# Mutating a minibinder against TsaE

The target is the tRNA threonylcarbamoyladenosine biosynthesis protein TsaE from Verrucomicrobiota.

Target sequence: MEINSATILTALRQGLTTQSVADTHHIASVFAEALPVNCTLALYGDLGSGKTTFIAGLARAWDIHEPVTSPTFAIMNIYQGTRTLMHIDAYRLTSPSQFDALGIEEWLTPPFCLAIEWPEKVGSCLPQEAWKLHFTITAEQAHRVELH

Starting minibinder: MDFLLEVLLQRAENADKLARAAKNFSPRDKRRRLRKFKKVEKRVRRNFKELEKSSKNSREVRRVQRRFERRAARLRRALQ

The predicted pose of the binder on its target:
């Protein structure tokens, strides 16, 4: 299947395999064109499954030139390009109330993308309309991303 | 470091990032962002008041608060 803005959502719903950072960045950049201008992304998956790499690919598509890294000790980072990208890593949160205390909605000015790693930590605070991406490790150098 | 205090420190860093990006904002975007940031400041000040009442590390709380206020002032100036 050719991967472009017309086919990306169907392909992701079926699941796409990646074998490099470049593959992940390419898929993310095509996905970025298919997203609404204001969106929330929930990224599920274990450490090393490609979540932060995918977010970095989105950032590049939105003309963000800062390095995008998963904060080990930071909770949220804001980046500004053609839209605002707010990157949240909820790994260290112990309750949904801690997520609510971040007050993220007050930082979000359209157009924006809110990208949340470890969304299971967010509980009912996760918007129902959030786009849900699942990342799995399928082989030593292969990963899989699925839109659910 | 207290987890809430780490969150508040990150808010200070985010204010600084937005201040650096402000040269790219239109006057309309600056006004919109300034209105939203004033809401952020109100919530952050409430969080610091709560943390002062409950934290064992009052020196560190005051340090992070001063850091936030400096960064907030920079952002407000950049959005005007």
């Amino acid at each position: 299947m050719e991967i472009n803005s017309a086919t990306i959502l169907t392909a992701l719903r079926q699941g796409l395999t990646t074998q490099s950072v470049a593959d992940t960045h390419h898929i993310a950049s095509v996905f970025a064109e298919a997203l609404p201008v204001n969106c929330t992304l929930a990224l599920y998956g274990d450490l090393g499954s490609g979540k932060t790499t995918f977010i970095a690919g989105l950032a590049r598509a939105w003309d963000i030139h800062e390095p995008v890294t998963s904060p080990t000790f930071a909770i949220m980072n804001i980046y500004q390009g053609t839209r605002t990208l707010m990157h949240i890593d909820a790994y260290r949160l112990t309750s949904p109330s801690q997520f609510d205390a971040l007050g993220i909605e007050e930082w979000l000015t359209p157009p924006f993308c809110l990208a949340i790693e470890w969304p299971e930590k967010v509980g009912s605070c996760l918007p129902q309309e959030a786009w849900k991406l699942h990342f799995t490790i399928t082989a030593e150098q292969a990963h899989r991303v699925e839109l659910h | 470091m207290d987890f809430l205090l780490e969150v508040l420190l990150q808010r200070a860093e985010n204010a600084d990032k937005l201040a650096r990006a402000a040269k790219n904002f239109s006057p309309r975007d600056k006004r919109r962002r300034l209105r939203k940031f004033k809401k952020v400041e109100k919530r952050v000040r409430r969080n610091f008041k709560e943390l002062e009442k409950s934290s064992k590390n009052s020196r560190e709380v005051r340090r992070v608060q001063r850091r936030f206020e400096r960064r907030a002032a920079r952002l407000r100036r950049a959005l005007q």

All structures and binding effects here are model predictions, and experiments might show something different.

## Round 1: Phe3Leu and Arg11Ala

Phe3Leu with Arg11Ala gives a large predicted gain and becomes the parent. In the binder's first helix, Phe3 lies against target Ile75, Arg92, Leu93 and Gln98, whereas leucine keeps only Ile75. Ala11 gives up arginine's hydrogen bonds to the target backbone but still touches Trp107. Removing a bulky charge from this hydrophobic surface may help, though the two effects are not separated.

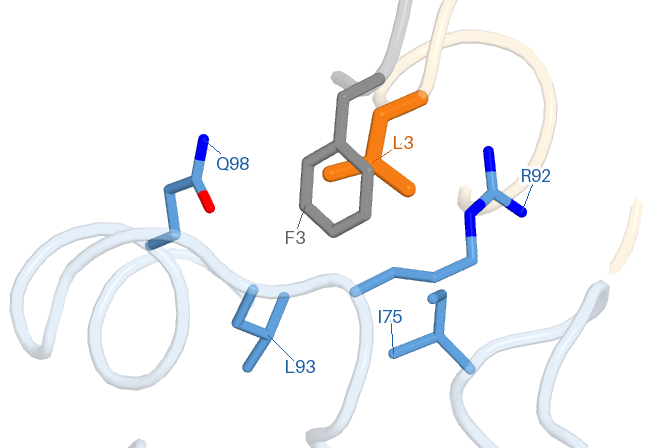
Phe3Leu (old side chain gray, new orange) beside target Ile75, Arg92, Leu93 and Gln98 (blue). Only one of the repeated predictions is pictured each time, with dashes for its possible hydrogen bonds; a bond that most other predictions lack is treated as absent in the text.

## Round 2: Gln10Asn and Arg32Tyr

Gln10Asn with Arg32Tyr underperforms in silico and is dropped. The shorter Asn10 trades a hydrogen bond to target Asn77 for one to the Met76 backbone. In the second helix, Tyr32 rests on target Thr109 and Pro110 but loses arginine's bond to the Pro110 backbone. Either change could be responsible.

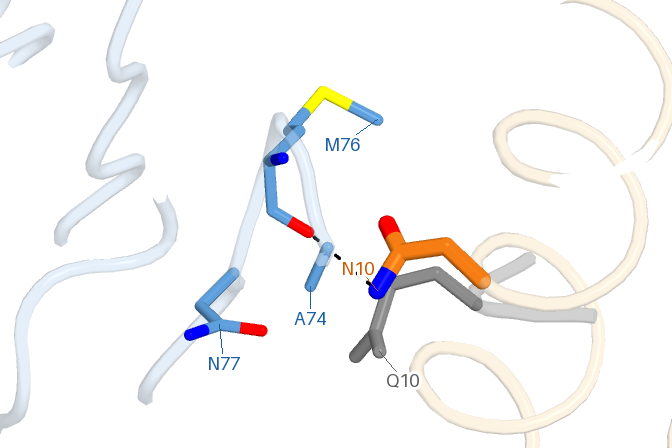
Gln10Asn beside target Ala74, Met76 and Asn77.

## Round 3: Glu6Leu and Asn14Met

Glu6Leu and Asn14Met together are predicted to improve binding, and both carry forward. Position 6 exchanges a salt bridge with target Arg92 for packing against Phe73. Met14 gives up a hydrogen bond to the target's Ile78 backbone but adds Met76, Asn77 and Met86 to its contacts with Ile78 and Trp107. A flexible, nonpolar chain plausibly fills this patch better than a short amide.

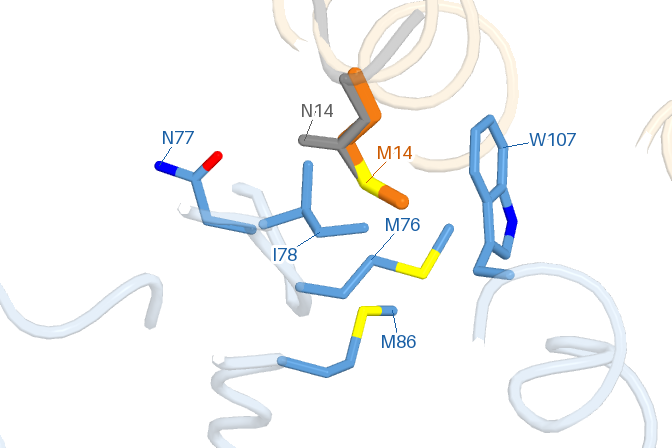
Asn14Met among target Met76, Asn77, Ile78, Met86 and Trp107.

## Round 4: Leu6Phe, Ala15Leu and Phe37Asp

The combination of Leu6Phe, Ala15Leu and Phe37Asp comes out far behind in the prediction. The binder shifts, with position 6 leaving target Phe73 for Ile75, Gln98 and Leu102. Leu15 gains packing on target Trp107, while Asp37 only grazes the ring that phenylalanine lay against. A carboxylate may be unwelcome there, but the shift makes blame hard to assign.

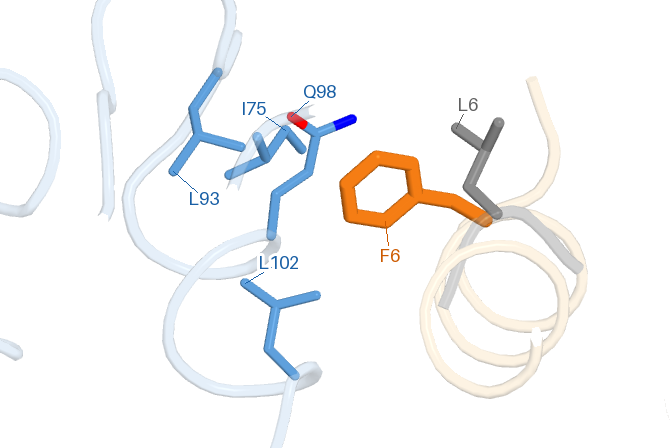
Leu6Phe, with the old binder overlaid on the new pose, near target Ile75, Leu93, Gln98 and Leu102.

## Round 5: Leu3Phe and Phe37Leu

Leu3Phe with Phe37Leu leaves predicted binding about unchanged, so the parent stays. Phe3 reaches beyond target Ile75 to Leu93, Gln98 and Leu102, while Leu37 loses touch with target Trp107. The effects may cancel, or both may be small.

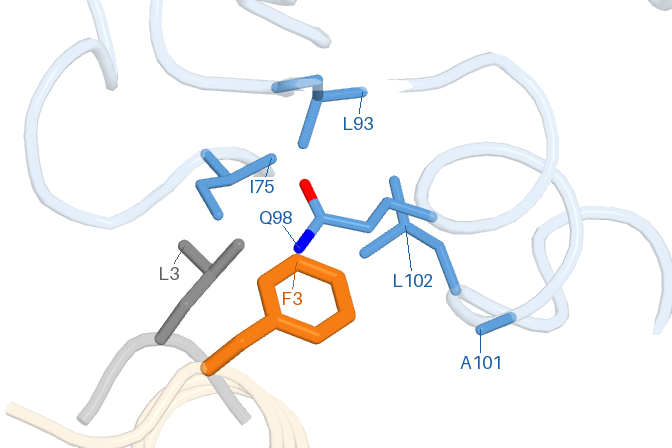
Leu3Phe near target Ile75, Leu93, Gln98 and Leu102.

## Round 6: Ala11Ser and Arg43Ala

Ala11Ser plus Arg43Ala is predicted to bind worse. Ser11 still touches target Trp107, but Ala43 loses arginine's salt bridge with target Glu106, its hydrogen bond to the Ala101 backbone and its packing on Gly103. That loss is the likelier cause, although serine's polarity could contribute.

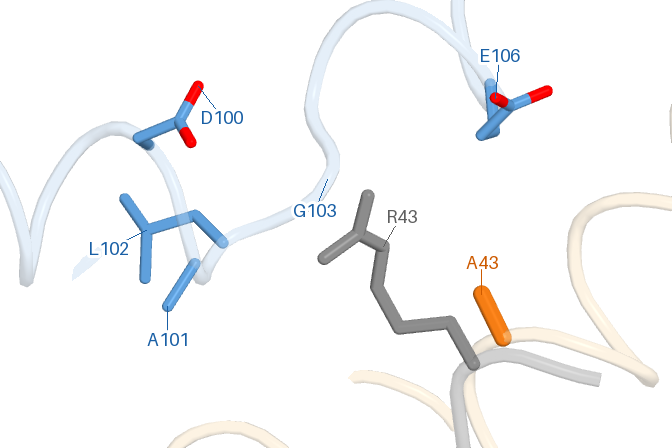
Arg43Ala near target Ala101, Gly103 and Glu106.

## Round 7: Met14Ile, Phe37Trp and Arg43Thr

Met14Ile, Phe37Trp and Arg43Thr produce a large predicted loss. The branched Ile14 no longer reaches target Asn77 or Met86, and Thr43 offers target Glu106 a hydrogen bond in place of a salt bridge. Trp37 keeps the contact with target Trp107, so reduced reach at the other two positions is a reasonable suspect.

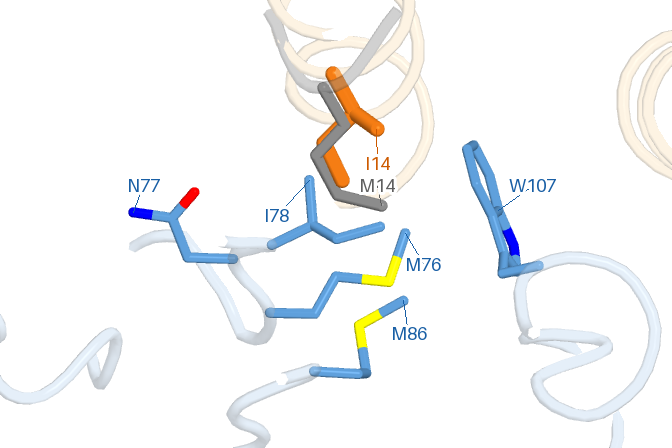
Met14Ile among target Met76, Asn77, Ile78, Met86 and Trp107.

## Round 8: Leu6Glu, Ala11Trp and Glu52Lys

Together, Leu6Glu, Ala11Trp and Glu52Lys are predicted to impair binding. Glu6 recovers the salt bridge to target Arg92 but leaves Phe73, Trp11 adds contact with target Met76, and position 52 stays off the interface. Perhaps position 6 prefers leucine's packing, or position 11 a small residue.

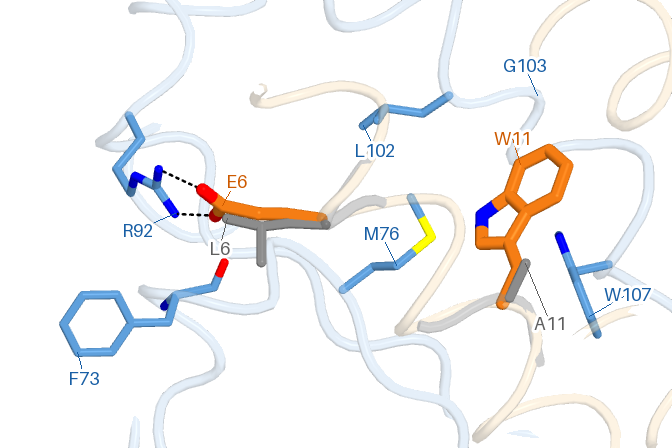
Ala11Trp and Leu6Glu with target Phe73, Met76, Arg92 and Trp107.

## Round 9: Leu3Phe and Lys38Glu

Leu3Phe with Lys38Glu comes out about level in the prediction and is not kept. Phe3 again adds target Leu93 and Gln98, while neither residue at position 38 makes a lasting contact. The ring's extra packing seems to buy little.

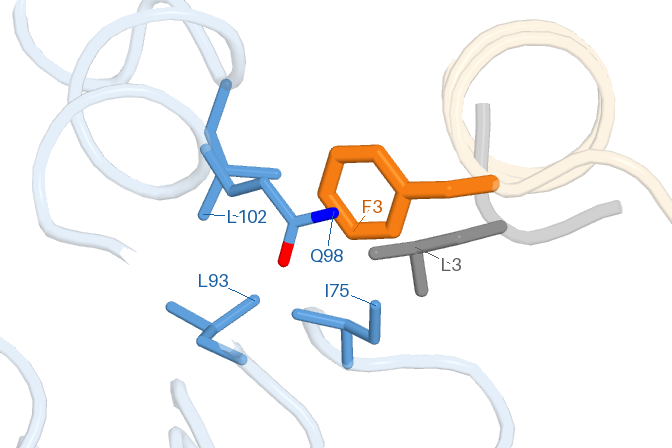
Leu3Phe beside target Ile75, Leu93, Gln98 and Leu102.

## Round 10: Leu6Tyr and Arg43Ser

Leu6Tyr with Arg43Ser underperforms by a wide margin in silico. The binder cannot be placed reliably, so there are no new contacts to interpret. Serine would be expected to forfeit arginine's salt bridge to target Glu106, but tyrosine's part is unknown.

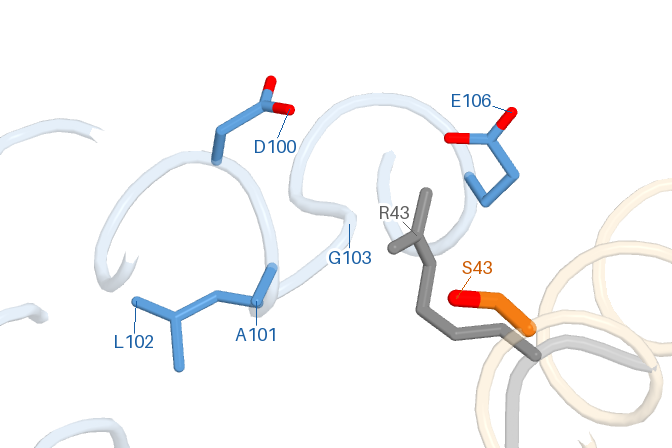
Arg43Ser with target Ala101, Gly103 and Glu106.

## Round 11: Arg32Ser, Arg33His and Phe37Tyr

Arg32Ser, Arg33His and Phe37Tyr bring a predicted loss. Ser32 only brushes target Thr109 and loses the bond to the Pro110 backbone. His33 hydrogen-bonds to target Thr109 instead of Gln80 and Thr84, while Tyr37 stays on target Trp107. The long arginines may span this polar region better than their replacements.

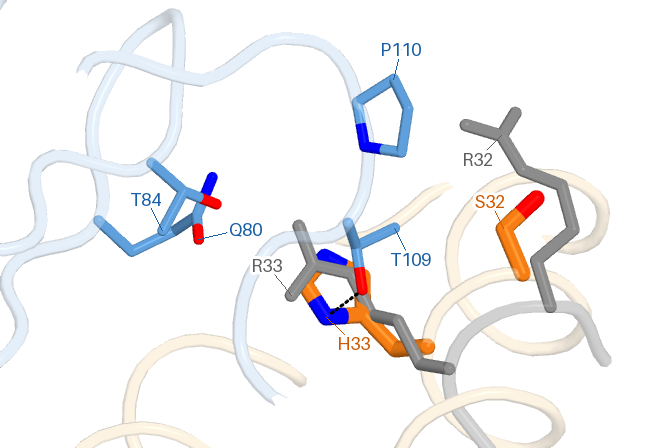
Arg33His and Arg32Ser near target Gln80, Thr84, Thr109 and Pro110.

## Round 12: Arg32Trp and Arg43Glu

With Arg32Trp and Arg43Glu, the design is predicted to bind far worse. Trp32 lies on target Thr109 and Pro110 without the backbone hydrogen bond, and Glu43 holds none of arginine's contacts. Repulsion from target Glu106, the former salt bridge partner, probably contributes.

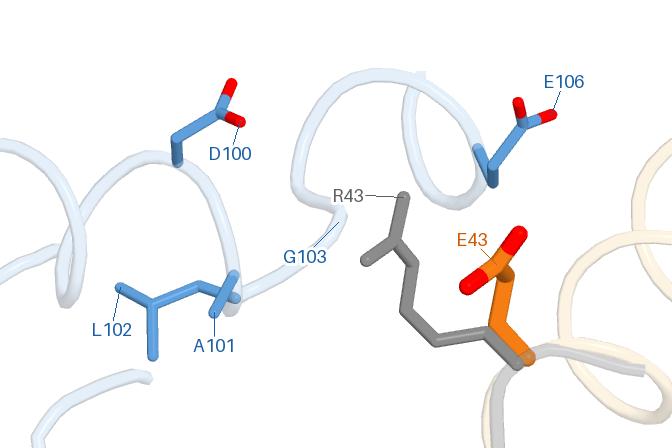
Arg43Glu near target Asp100, Ala101, Gly103 and Glu106.

## Round 13: Met14Asn, Arg32Tyr and Arg62Glu

Met14Asn, Arg32Tyr and Arg62Glu put the design far behind in the prediction. Asn14 bonds to the target backbone at Met76 and Ile78 but loses packing on Met76, Asn77 and Met86. Tyr32 keeps only target Thr109, and position 62, in the third helix, is off the interface. Hydrogen bonds may be a poor substitute for methionine's packing, though that change is not isolated.

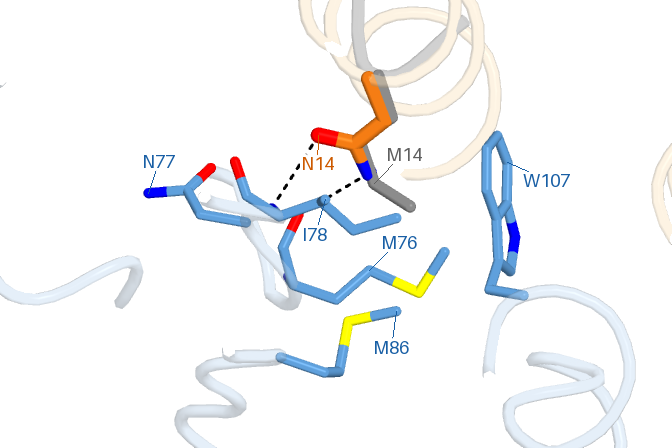
Met14Asn among target Met76, Asn77, Ile78, Met86 and Trp107.

## Round 14: Arg32Leu and Val40Thr

Arg32Leu with Val40Thr roughly matches the parent in silico and is not adopted. Leu32 retains target Thr109 but not the Pro110 bond, while Thr40 stays against target Trp107 and adds hydrogen bonding to Glu106. Either the lost bond is dispensable or threonine compensates.

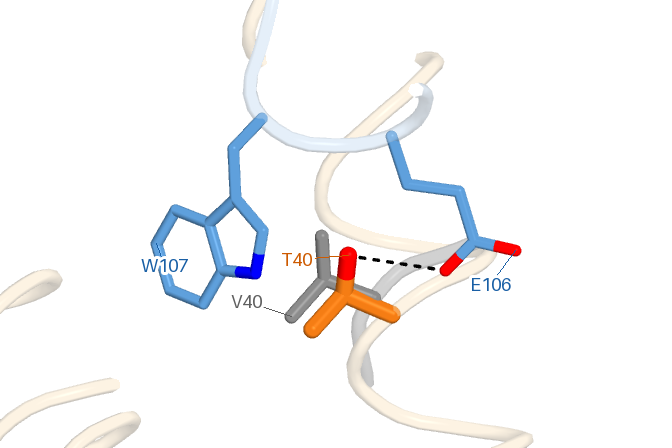
Val40Thr beside target Glu106 and Trp107.

## Round 15: Leu3Phe, Phe37Leu and Val44Ala

The design with Leu3Phe, Phe37Leu and Val44Ala comes out ahead in the prediction and becomes the parent. As in round 5, Phe3 spreads over target Ile75, Leu93, Gln98 and Leu102, and Leu37 lets go of target Trp107. That pair was neutral, so Val44Ala makes the difference in this background. Neither valine nor alanine steadily touches the target, so the contacts do not explain why.

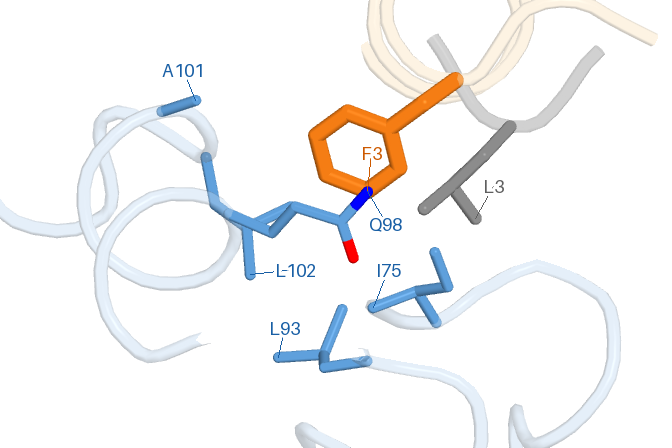
Leu3Phe with target Ile75, Leu93, Gln98, Ala101 and Leu102.

## Round 16: Lys36Tyr and Val40Gln

Lys36Tyr with Val40Gln is predicted to bind worse than the new parent. Tyr36 lies along target Glu106, Leu108 and Thr109 but loses lysine's hydrogen bonds to the Glu105 and Leu108 backbone. Gln40 keeps valine's partners, target Glu106 and Trp107. The lost bonds or the bulkier side chains could be at fault.

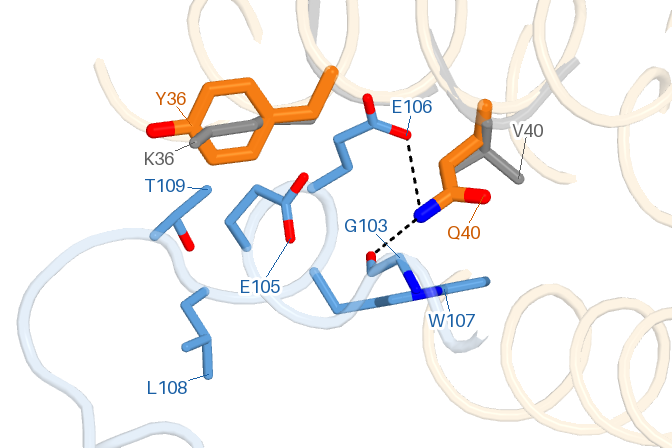
Lys36Tyr and Val40Gln near target Glu105, Glu106, Trp107, Leu108 and Thr109.

## Round 17: Lys36Gly and Ser55Gly

Lys36Gly with Ser55Gly makes little predicted difference, and the parent stands. Gly36 also loses lysine's hydrogen bonds and scarcely meets target Glu106, while loop position 55 stays off the interface. Binder Arg33 gains a bond to the target's Trp107 backbone, which may compensate. Still, the result suggests that round 16 suffers more from the incoming side chains than from losing lysine.

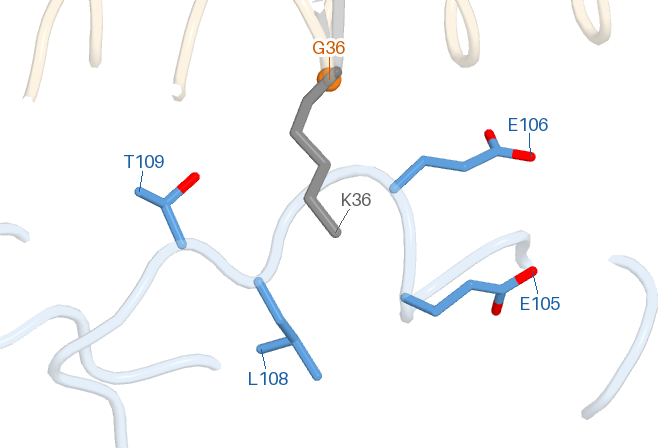
Lys36Gly near target Glu105, Glu106, Leu108 and Thr109.

## The final design: Glu6Leu, Arg11Ala, Asn14Met, Phe37Leu and Val44Ala

The best design comes from round 15 and is predicted to bind far better than the start, with position 3 back at phenylalanine.

Final minibinder: MDFLLLVLLQAAEMADKLARAAKNFSPRDKRRRLRKLKKVEKRARRNFKELEKSSKNSREVRRVQRRFERRAARLRRALQ

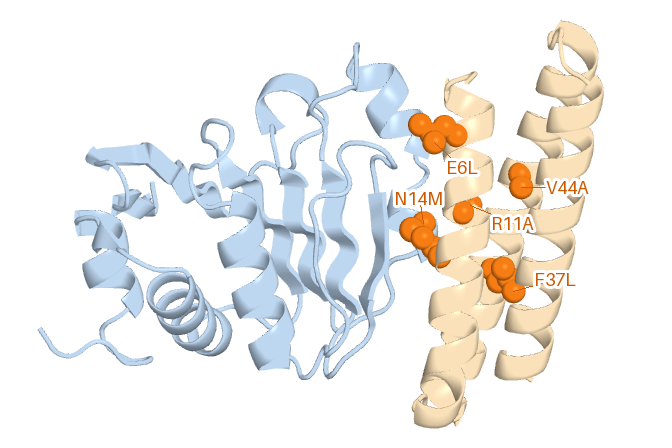
The final complex, with the target pale blue, the binder pale orange and side chains that differ from the start as orange spheres.

## What TsaE wants from a binder

The predictions favor nonpolar side chains along the binder's first helix: leucine at position 6, near target Phe73 and Ile75; a small alanine at 11, against target Trp107; and a long methionine at 14, reaching target Met76, Ile78 and Met86. Position 3 appears to accept leucine or phenylalanine, which points to Arg11Ala as the likely source of the first gain.

On the second helix, they favor Arg43 paired with target Glu106, and probably Arg33 bonded to target Gln80 and Thr84. Position 40 suits a compact valine or threonine, and alanine is preferred to valine at 44. Binder Arg32, Lys36 and Phe37 can each be replaced in some combination without a predicted cost.

Because the mutations come in groups, most of these preferences are inferences. The clearest things to avoid are replacing Arg43 or shortening Met14, since every such variant is predicted to bind worse. Aromatic residues at position 6 and aspartate at 37 also appear only in designs with large predicted losses.